The last of three consecutive histidines stands out in this binding site, projecting from a loop with an imidazole ring that can both hydrogen bond and pack. The target is a ribosomal-protein-alanine N-acetyltransferase from Bacteroidota, possibly a single domain of it, and the binder is a 67-residue helical minibinder. Every structure and binding outcome described here comes from computation, and none has been measured.

Target sequence: MLSLNFTPFPQLRTPRLLLRQLSVSDTNHLYYLRSQPDIMQYILRPLHKNAQETQQYIQMLNDNCAANESVNWAITLQSHPQQLIGTIGYVRMHKEDYRAEVGYLLHHHYHRQGLMHEALQAVLHYGFTTLQLNSVMAITAPANTGSNKTLEKCGFQQEGHLKESNFFEGAYYDSLYWALLARQYRR

Starting binder sequence: MLKFTREELQEADATLEGEEFQEYLDELARRNGIDPSDPEQNEAYGLLMIMVPGNDEMYEDAKRRLQ

This is the structural model for those sequences.
């Protein structure tokens, strides 16, 4: 089983980004992302109804990190480290399998500049080298072409298309399943 | 009190991206007495991030909270 320790918090840096721990001061920035139907259109989670819901969500993420159950980063520009523009993390850990699911979200004003690819590469490097994961997985909507292309560029391979595998708010949704193995990453 | 119009914010939302969007937010913040580099003012800065792209409800809620 994986032995995880996220204390102190594992801050990551890239040429343009600082990936840091979320704090309550991120509440308004994250609330915007989690309340917008167009930003959340491919994430099958209820929209946050108010900033208090978002604040509670940040607390839950930090509690889970302190318990070594998951790790989530605020995505910021190094030039503006106080301004959350997205999130990325290992949102589910399968410790017995040395496997984790990655999830991410980015403010639409920062799309198509390679920033999510840059963030994902940093998180993958951390996962395969520091955490010693054997594999990383991702689940996407078929229509989320931006995320699908980002995963492909990072070396993920699609392993499945599960038809109508999710029921959410009265409708059924397909899921694409992606994976990247440590031996594929290191190659 | 607040030194912008809704129309200005909507124009910025529609036309600016990346670094230019970030620079606009910084100028908007400074114009309204919010220091973008001060961690204690980050919540107020985040309200501007809501107001710029937000729908009517989010804009009015964030405006109330900023005042």
């Amino acid at each position: 089983m994986l032995s995880l320790n996220f204390t102190p918090f594992p801050q990551l840096r890239t040429p343009r980004l600082l990936l840091r721990q979320l704090s309550v001061s991120d509440t308004n920035h994250l609330y915007y992302l989690r309340s917008q139907p167009d930003i959340m259109q491919y994430i099958l989670r209820p929209l946050h109804k108010n900033a208090q819901e978002t604040q509670q969500y940040i607390q839950m993420l930090n509690d889970n990190c302190a318990a070594n159950e998951s790790v989530n980063w605020a995505i910021t520009l190094q030039s503006h480290p106080q301004q959350l523009i997205g999130t990325i993390g290992y949102v589910r850990m399968h410790k017995e399998d040395y496997r984790a699911e990655v999830g991410y979200l980015l403010h639409h004003h920062y799309h198509r500049q390679g920033l999510m690819h840059e963030a994902l590469q940093a998180v993958l490097h951390y996962g395969f080298t520091t955490l010693q994961l054997n594999s990383v997985m991702a689940i996407t909507a078929p229509a989320n072409t931006g995320s699908n292309k980002t995963l492909e560029k990072c070396g993920f391979q699609q392993e499945g298309h599960l038809k109508e595998s999710n029921f959410f708010e009265g409708a059924y949704y397909d899921s694409l399943y992606w994976a990247l193995l440590a031996r594929q990453y290191r190659r | 009190m607040l030194k912008f119009t809704r129309e200005e914010l909507q124009e910025a939302d529609a036309t600016l991206e990346g670094e230019e969007f970030q620079e606009y937010l910084d100028e908007l913040a400074r114009r309204n007495g919010i220091d973008p580099s001060d961690p204690e003012q980050n919540e107020a800065y985040g309200l501007l991030m809501i107001m710029v792209p937000g729908n009517d409800e989010m804009y009015e809620d964030a405006k109330r909270r900023l005042q």

That histidine is the target's His109. The site also includes a helical stretch bearing Ser25, Asn28, His29 and Tyr32, and a loop bearing His80, Gln82 and Gln83. Each trial mutates the incumbent, the best design so far, and is judged against it.

## Trial 1: Tyr45Phe

Think of Tyr45Phe as a predicted downgrade to binding. The binder's Tyr45, in helix 3, rests against the target's Gln83. Phenylalanine keeps the ring and drops the hydroxyl, yet the variant cannot be placed reliably on the target. The hydroxyl makes no apparent hydrogen bond across the interface, so the contacts leave the loss unexplained.

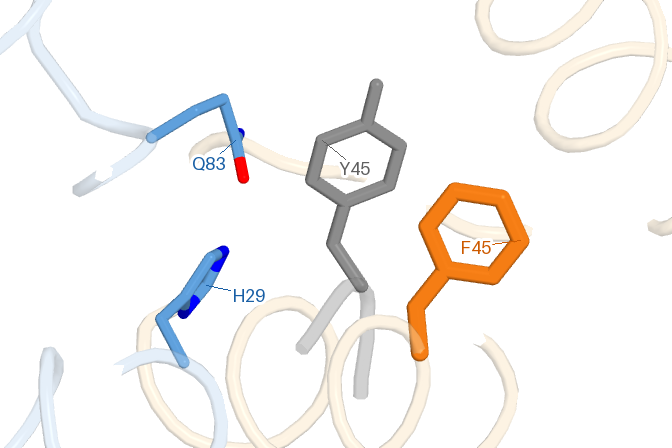
Tyr45Phe, overlaid on the earlier pose near His29 and Gln83, with the old side chain gray, the new one orange and target residues blue. Dashes in these pictures mark polar contacts in a single prediction; some don't hold up in repeat predictions, and the text doesn't count them.

## Trial 2: Asn42Leu

Asn42Leu is likely a setback. The binder's Asn42, in helix 3, hydrogen bonds to the target's Gln83 and to the backbone of Ser25 and Gln82, bridging the helical stretch and the loop. Leucine is similar in size but has no polar group. No convincing complex emerges, plausibly because that bridge is gone.

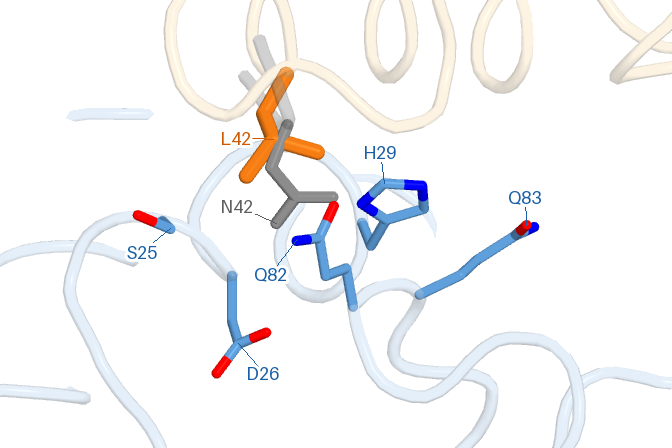
Asn42Leu among the target's Ser25, Gln82 and Gln83.

## Trial 3: Tyr45Phe and Met49Phe

For binding to the target, Tyr45Phe with Met49Phe is predicted to be harmful. The binder's Met49 lies against the target's His29 and His107, one helical turn from Tyr45 and its contact with Gln83. The double mutant has no dependable pose. Since Tyr45Phe already loses alone in this background, little can be concluded about Phe49.

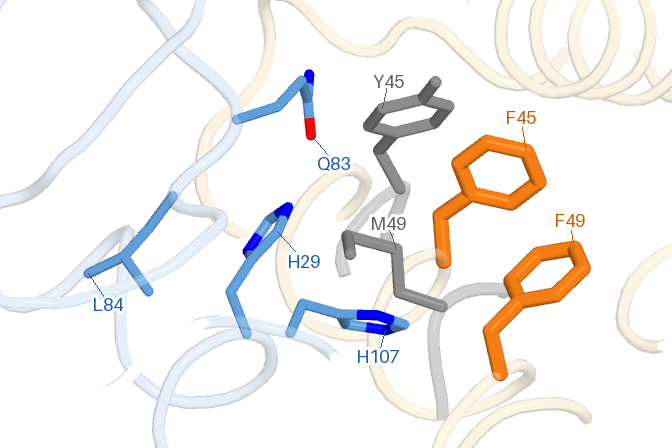
Met49Phe and Tyr45Phe, overlaid on the earlier pose near the target's His29, Gln83 and His107.

## Trial 4: Pro53Glu

Pro53Glu amounts to a downgrade in modelled binding. The binder's Pro53, in helix 3, sits against the target's Tyr32, and with glutamate there the binding mode becomes uncertain. A charged carboxylate is probably a poorer partner for the aromatic ring than proline's compact hydrocarbon surface.

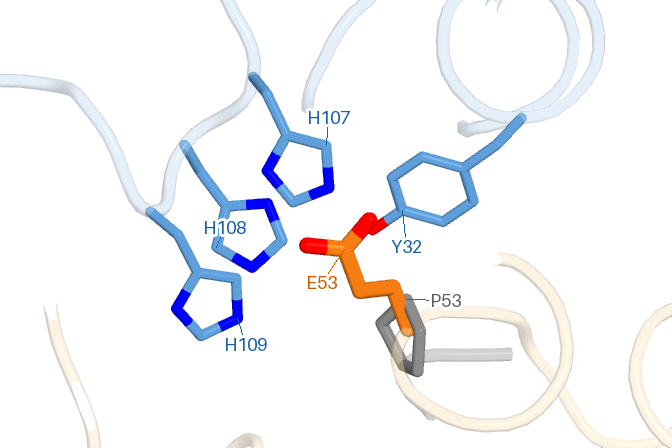
Pro53Glu, overlaid on the earlier pose near the target's Tyr32 and His107 to His109.

## Trial 5: Pro36Gly

Pro36Gly is expected to set binding back. The binder's Pro36, in the loop before helix 3, only grazes the target's Gln83, yet the glycine variant finds no clear placement. So faint a contact hardly accounts for this. Proline restricts the backbone whereas glycine frees it, so the cost may lie in a looser loop.

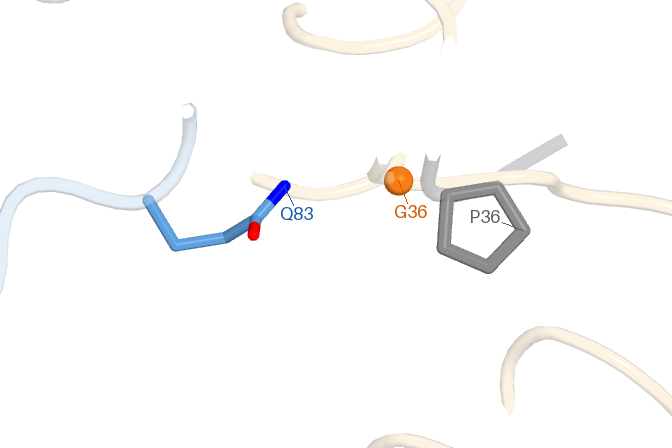
Pro36Gly beside the target's Gln83.

## Trial 6: Glu43Trp and Leu47Asn

Together, Glu43Trp and Leu47Asn harm predicted binding. Both positions in binder helix 3 face the target's Asn28, Glu43 through a backbone hydrogen bond and Leu47 through packing. The variant has no trustworthy pose. Tryptophan may be too bulky, or asparagine may offer too little nonpolar surface, but the trial cannot separate the two.

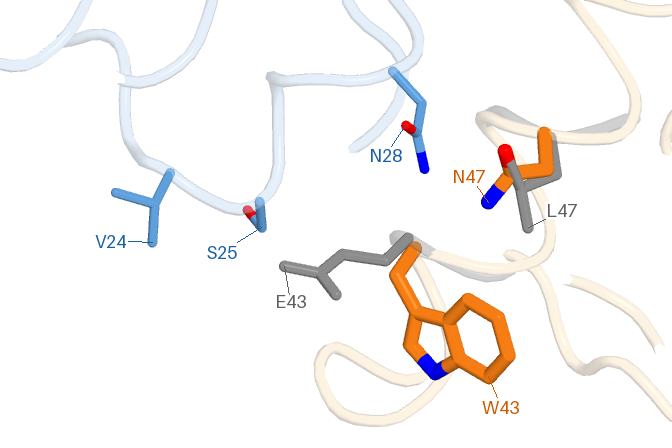
Glu43Trp and Leu47Asn, overlaid on the earlier pose near the target's Val24, Ser25 and Asn28.

## Trial 7: Gln22Met and Pro53Val

Think of Gln22Met with Pro53Val as a predicted upgrade, making this variant the incumbent. In binder helix 2, Gln22 packs against the target's His80 and hydrogen bonds to Tyr110. Methionine gives up that bond and lies against both His80 and Gln83. Val53 retains proline's contact with the target's Tyr32.

Elsewhere, the binder's Met49 reaches Tyr32 and its Ser37 gains a backbone hydrogen bond to the target's Gln82, while its Glu17 loses a salt bridge to the target's Arg112. Better nonpolar packing may outweigh the lost polar contacts, though neither mutation can be credited alone.

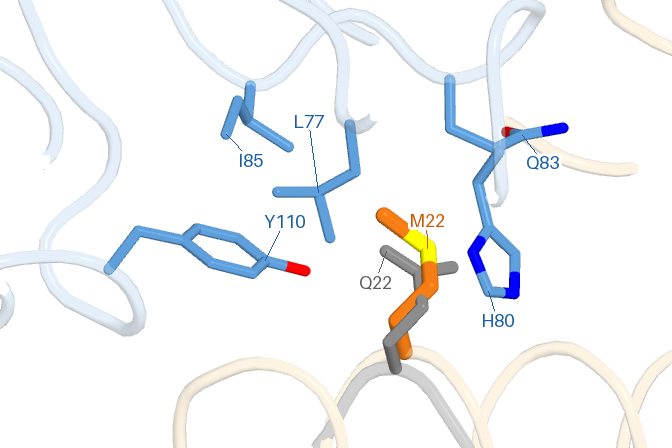
Gln22Met among the target's Leu77, His80, Gln83 and Tyr110.

## Trial 8: Ile50Gln

Ile50Gln is likely a major setback. The binder's Ile50, in helix 3, packs against the target's Asn28. Glutamine keeps that contact and adds a hydrogen bond to the Asn28 backbone. The new bond evidently does not make up for the lost hydrophobic side chain, perhaps because a polar group must shed water to enter the interface.

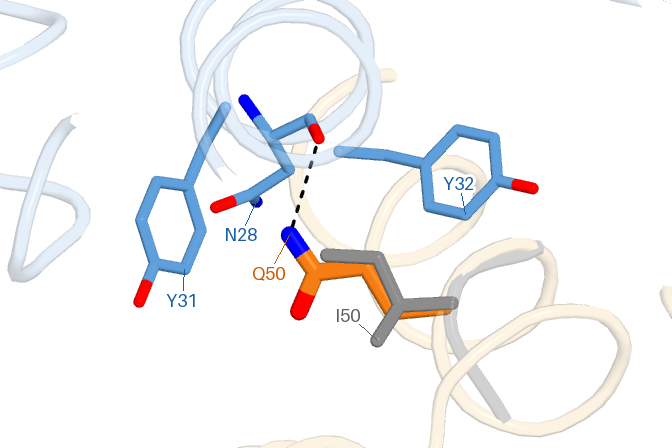
Ile50Gln beside the target's Asn28, Tyr31 and Tyr32.

## Trial 9: Phe21Tyr and Asn42Asp

For binding to the target, Phe21Tyr with Asn42Asp is predicted to be very harmful. The binder's Phe21, in helix 2, leans on the target's His109, and tyrosine adds a hydroxyl there. Aspartate lacks the donor with which Asn42 could engage backbone carbonyls at the target's Ser25 and Gln82. No reliable complex results. The lost donor is a reasonable suspect, but Tyr21 may share the blame.

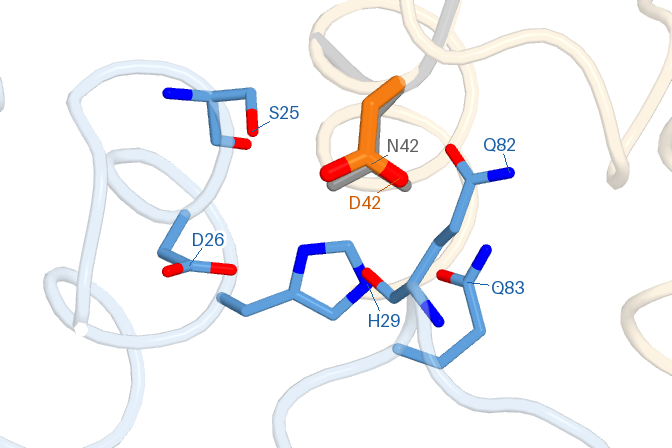
Asn42Asp, overlaid on the earlier pose near the target's Ser25, Gln82 and Gln83.

## Trial 10: Ile50Thr

Ile50Thr represents a steep downgrade in computed binding. Threonine keeps the branching of the binder's Ile50 but presents a smaller, partly polar surface to the target's Asn28, and the pose becomes indeterminate. Taken with the glutamine result, this suggests that position 50 needs hydrophobic bulk even though its partner is polar.

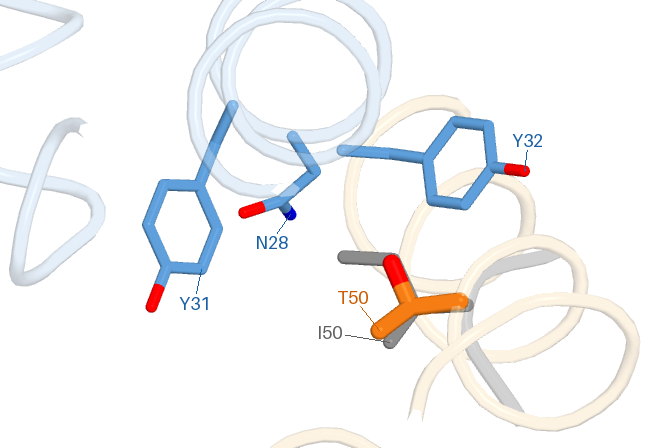
Ile50Thr beside the target's Asn28, Tyr31 and Tyr32.

## Trial 11: Asp13Glu and Glu43Ile

Asp13Glu with Glu43Ile is likely an improvement, and both are carried forward. In binder helix 1, Asp13 hydrogen bonds to the target's His109. The longer glutamate keeps that bond, packs against the same residue and also bonds to His108. Ile43 preserves the backbone hydrogen bond to the target's Asn28 and adds packing against Ser25, while the binder's Ser37 loses its bond to the target's Gln82. Both mutations add contact, so either could underlie the gain.

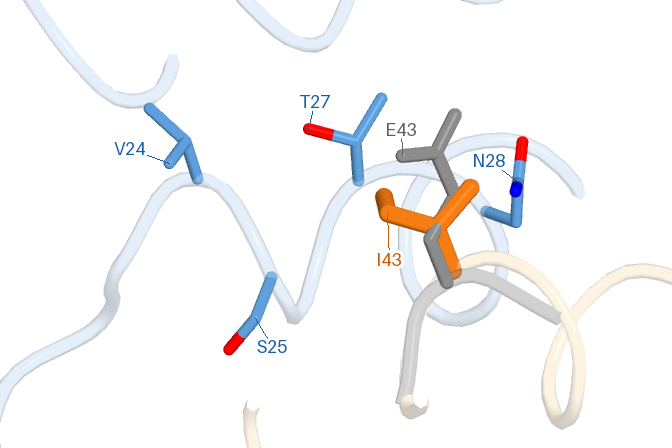
Glu43Ile near the target's Val24, Ser25 and Asn28.

## Trial 12: Tyr45Phe

For binding to the target, Tyr45Phe is now predicted to be beneficial, and it joins the incumbent. The binder's ring packs against the target's His29 as well as Gln83. Binder helix 2 also engages more closely: Glu19 meets the target's His80, Leu25 meets Gln83, and Met22 forms a backbone hydrogen bond to Gln83. The binder's Pro36 and Asn42 lose their hydrogen bonds to that glutamine.

The same mutation loses in trial 1, so its value depends on the background. The intervening mutations may let the ring settle in a way the starting design does not allow.

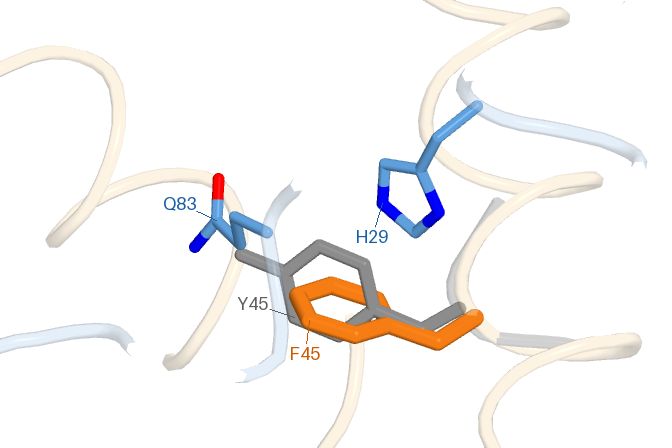
Tyr45Phe with the target's His29 and Gln83.

## Trial 13: Pro39Ala

Think of Pro39Ala as a severe predicted downgrade. The binder's Pro39, in the loop leading into helix 3, rests on the target's Gln82, whereas alanine merely brushes Ser25. The newly gained contacts of the binder's Glu19, Met22 and Leu25 with the target's His80 and Gln83 also disappear. Proline probably both supplies packing and holds the neighbouring helices in register.

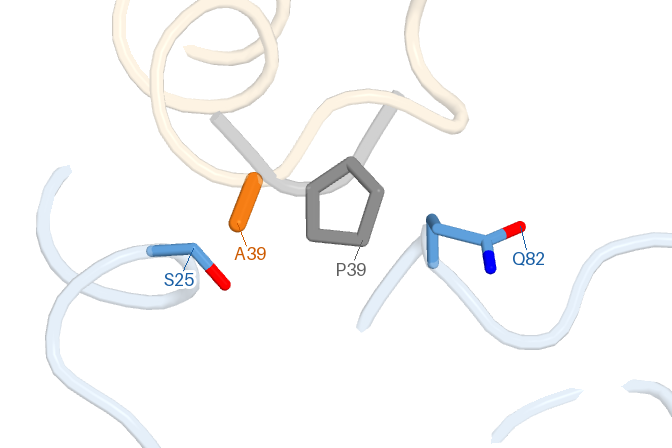
Pro39Ala near the target's Ser25 and Gln82.

## Trial 14: Leu16Asn and Met58Thr

Leu16Asn with Met58Thr is likely a large setback. The binder's loop residue Leu16 makes a backbone hydrogen bond to the target's His109, and Met58, in helix 4, lies across the target's Tyr31 and Tyr32. The variant cannot be positioned with confidence. Threonine may be too short to cover the tyrosines, or asparagine may unsettle the loop; the effects are not separable.

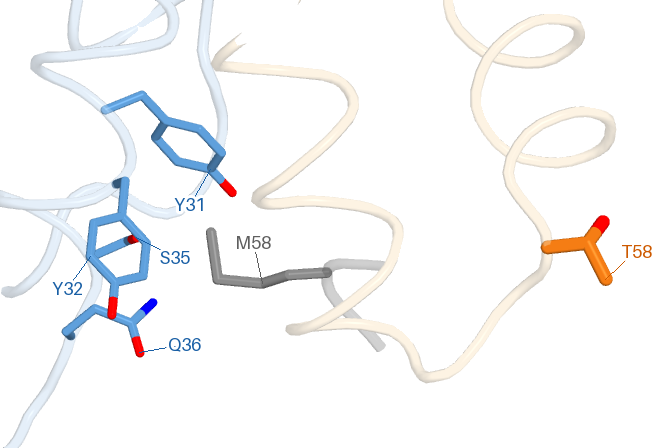
Met58Thr, overlaid on the earlier pose near the target's Tyr31, Tyr32 and Gln36.

## Trial 15: Glu13Asn and Glu17Ser

The pairing of Glu13Asn and Glu17Ser does substantial harm to modelled binding. The binder's Glu13 hydrogen bonds to the target's His108 and His109, which its loop residue Glu17 only skims. Both replacements shorten a side chain and remove a negative charge, and no credible pose remains. Glu13 has more contact to lose, but neither change is tested alone.

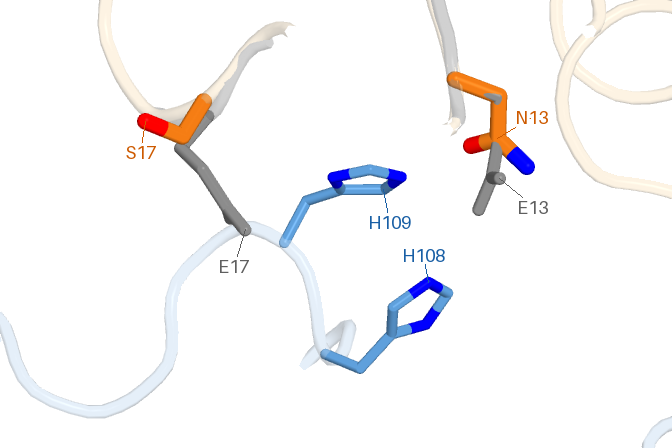
Glu13Asn and Glu17Ser, overlaid on the earlier pose near the target's His108 and His109.

## Trial 16: Asn42Leu

Asn42Leu in this background is a sharp downgrade to predicted binding. The binder's Asn42 no longer bonds to the target's Gln83, but still packs against Ser25 and Gln82 and hydrogen bonds to their backbone. Leucine again leaves the complex unresolved. Its failure in both backgrounds points to the backbone bonds as the important ones, consistent with the aspartate variant.

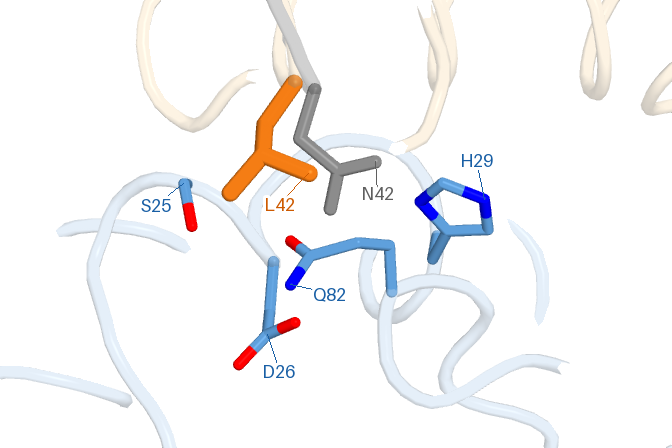
Asn42Leu, overlaid on the earlier pose near the target's Ser25, His29 and Gln82.

## Trial 17: Met49Phe

Met49Phe is likely an improvement and is kept. Like the methionine it replaces, the binder's Phe49 packs against the target's His29 and Tyr32, and a flat, rigid ring may suit these aromatic partners better. The predicted gain comes despite the loss of hydrogen bonds from the binder's Glu13 to the target's His108, and from the backbone of its Leu16 and Gly18 to His109. Unlike in trial 3, the mutation enters a design that already accommodates Phe45.

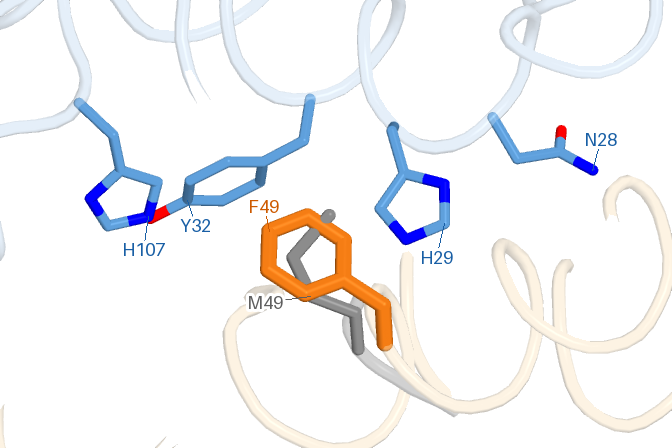
Met49Phe among the target's Asn28, His29, Tyr32 and His107.

## Trial 18: Val53Tyr

For binding to the target, Val53Tyr is predicted to be highly detrimental. The binder's Val53 contacts only the target's Tyr32, while tyrosine extends to His107 and His109 as well. However, the binder's Asp26 loses its hydrogen bond to the target's His80 in another part of the site. The larger ring may shift the whole binder, so that wider local contact means a poorer overall fit.

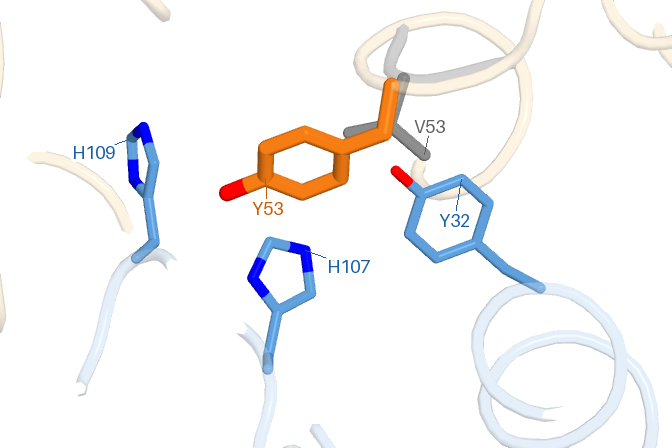
Val53Tyr beside the target's Tyr32, His107 and His109.

## The resulting design and its interface

The best design is the variant from trial 17, carrying Asp13Glu, Gln22Met, Glu43Ile, Tyr45Phe, Met49Phe and Pro53Val. It is predicted to bind far better than the starting design, with a confidently modelled interface.

Final binder sequence: MLKFTREELQEAEATLEGEEFMEYLDELARRNGIDPSDPEQNIAFGLLFIMVVGNDEMYEDAKRRLQ

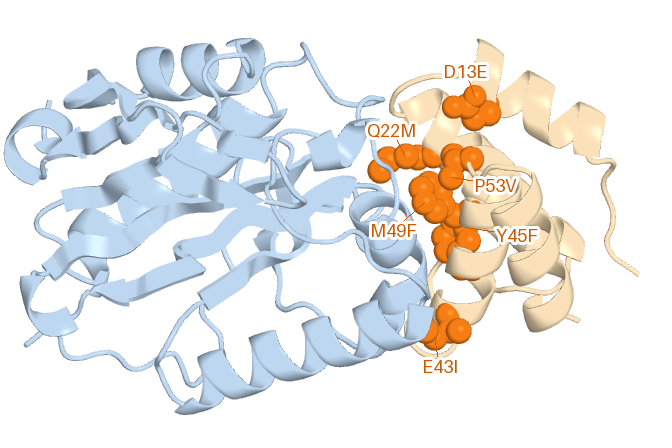
The final complex, with the target pale blue, the binder pale orange and the side chains that differ from the start as orange spheres.

The predictions favor an interface centred on binder helix 3, with an asparagine at position 42 to bond to the target's backbone at Ser25 and Gln82, and hydrophobic side chains beyond it. These are isoleucine at 50 against the target's Asn28, a compact nonpolar residue at 53 against Tyr32, and phenylalanines at 45 and 49 around His29, which help only in the context of the other retained mutations. Prolines are preferred at 36 and 39 in the preceding loop.

On evidence from paired mutations only, the predictions also favor the binder's Glu13 and Phe21 at the target's His109, Met22 at His80 and Gln83, Ile43 at Ser25, Leu47 at Asn28, and Met58 across Tyr31 and Tyr32. They argue against polar residues at binder position 50, charge or a bulky ring at 53, loss of the amide at 42, and more flexible replacements for the loop prolines.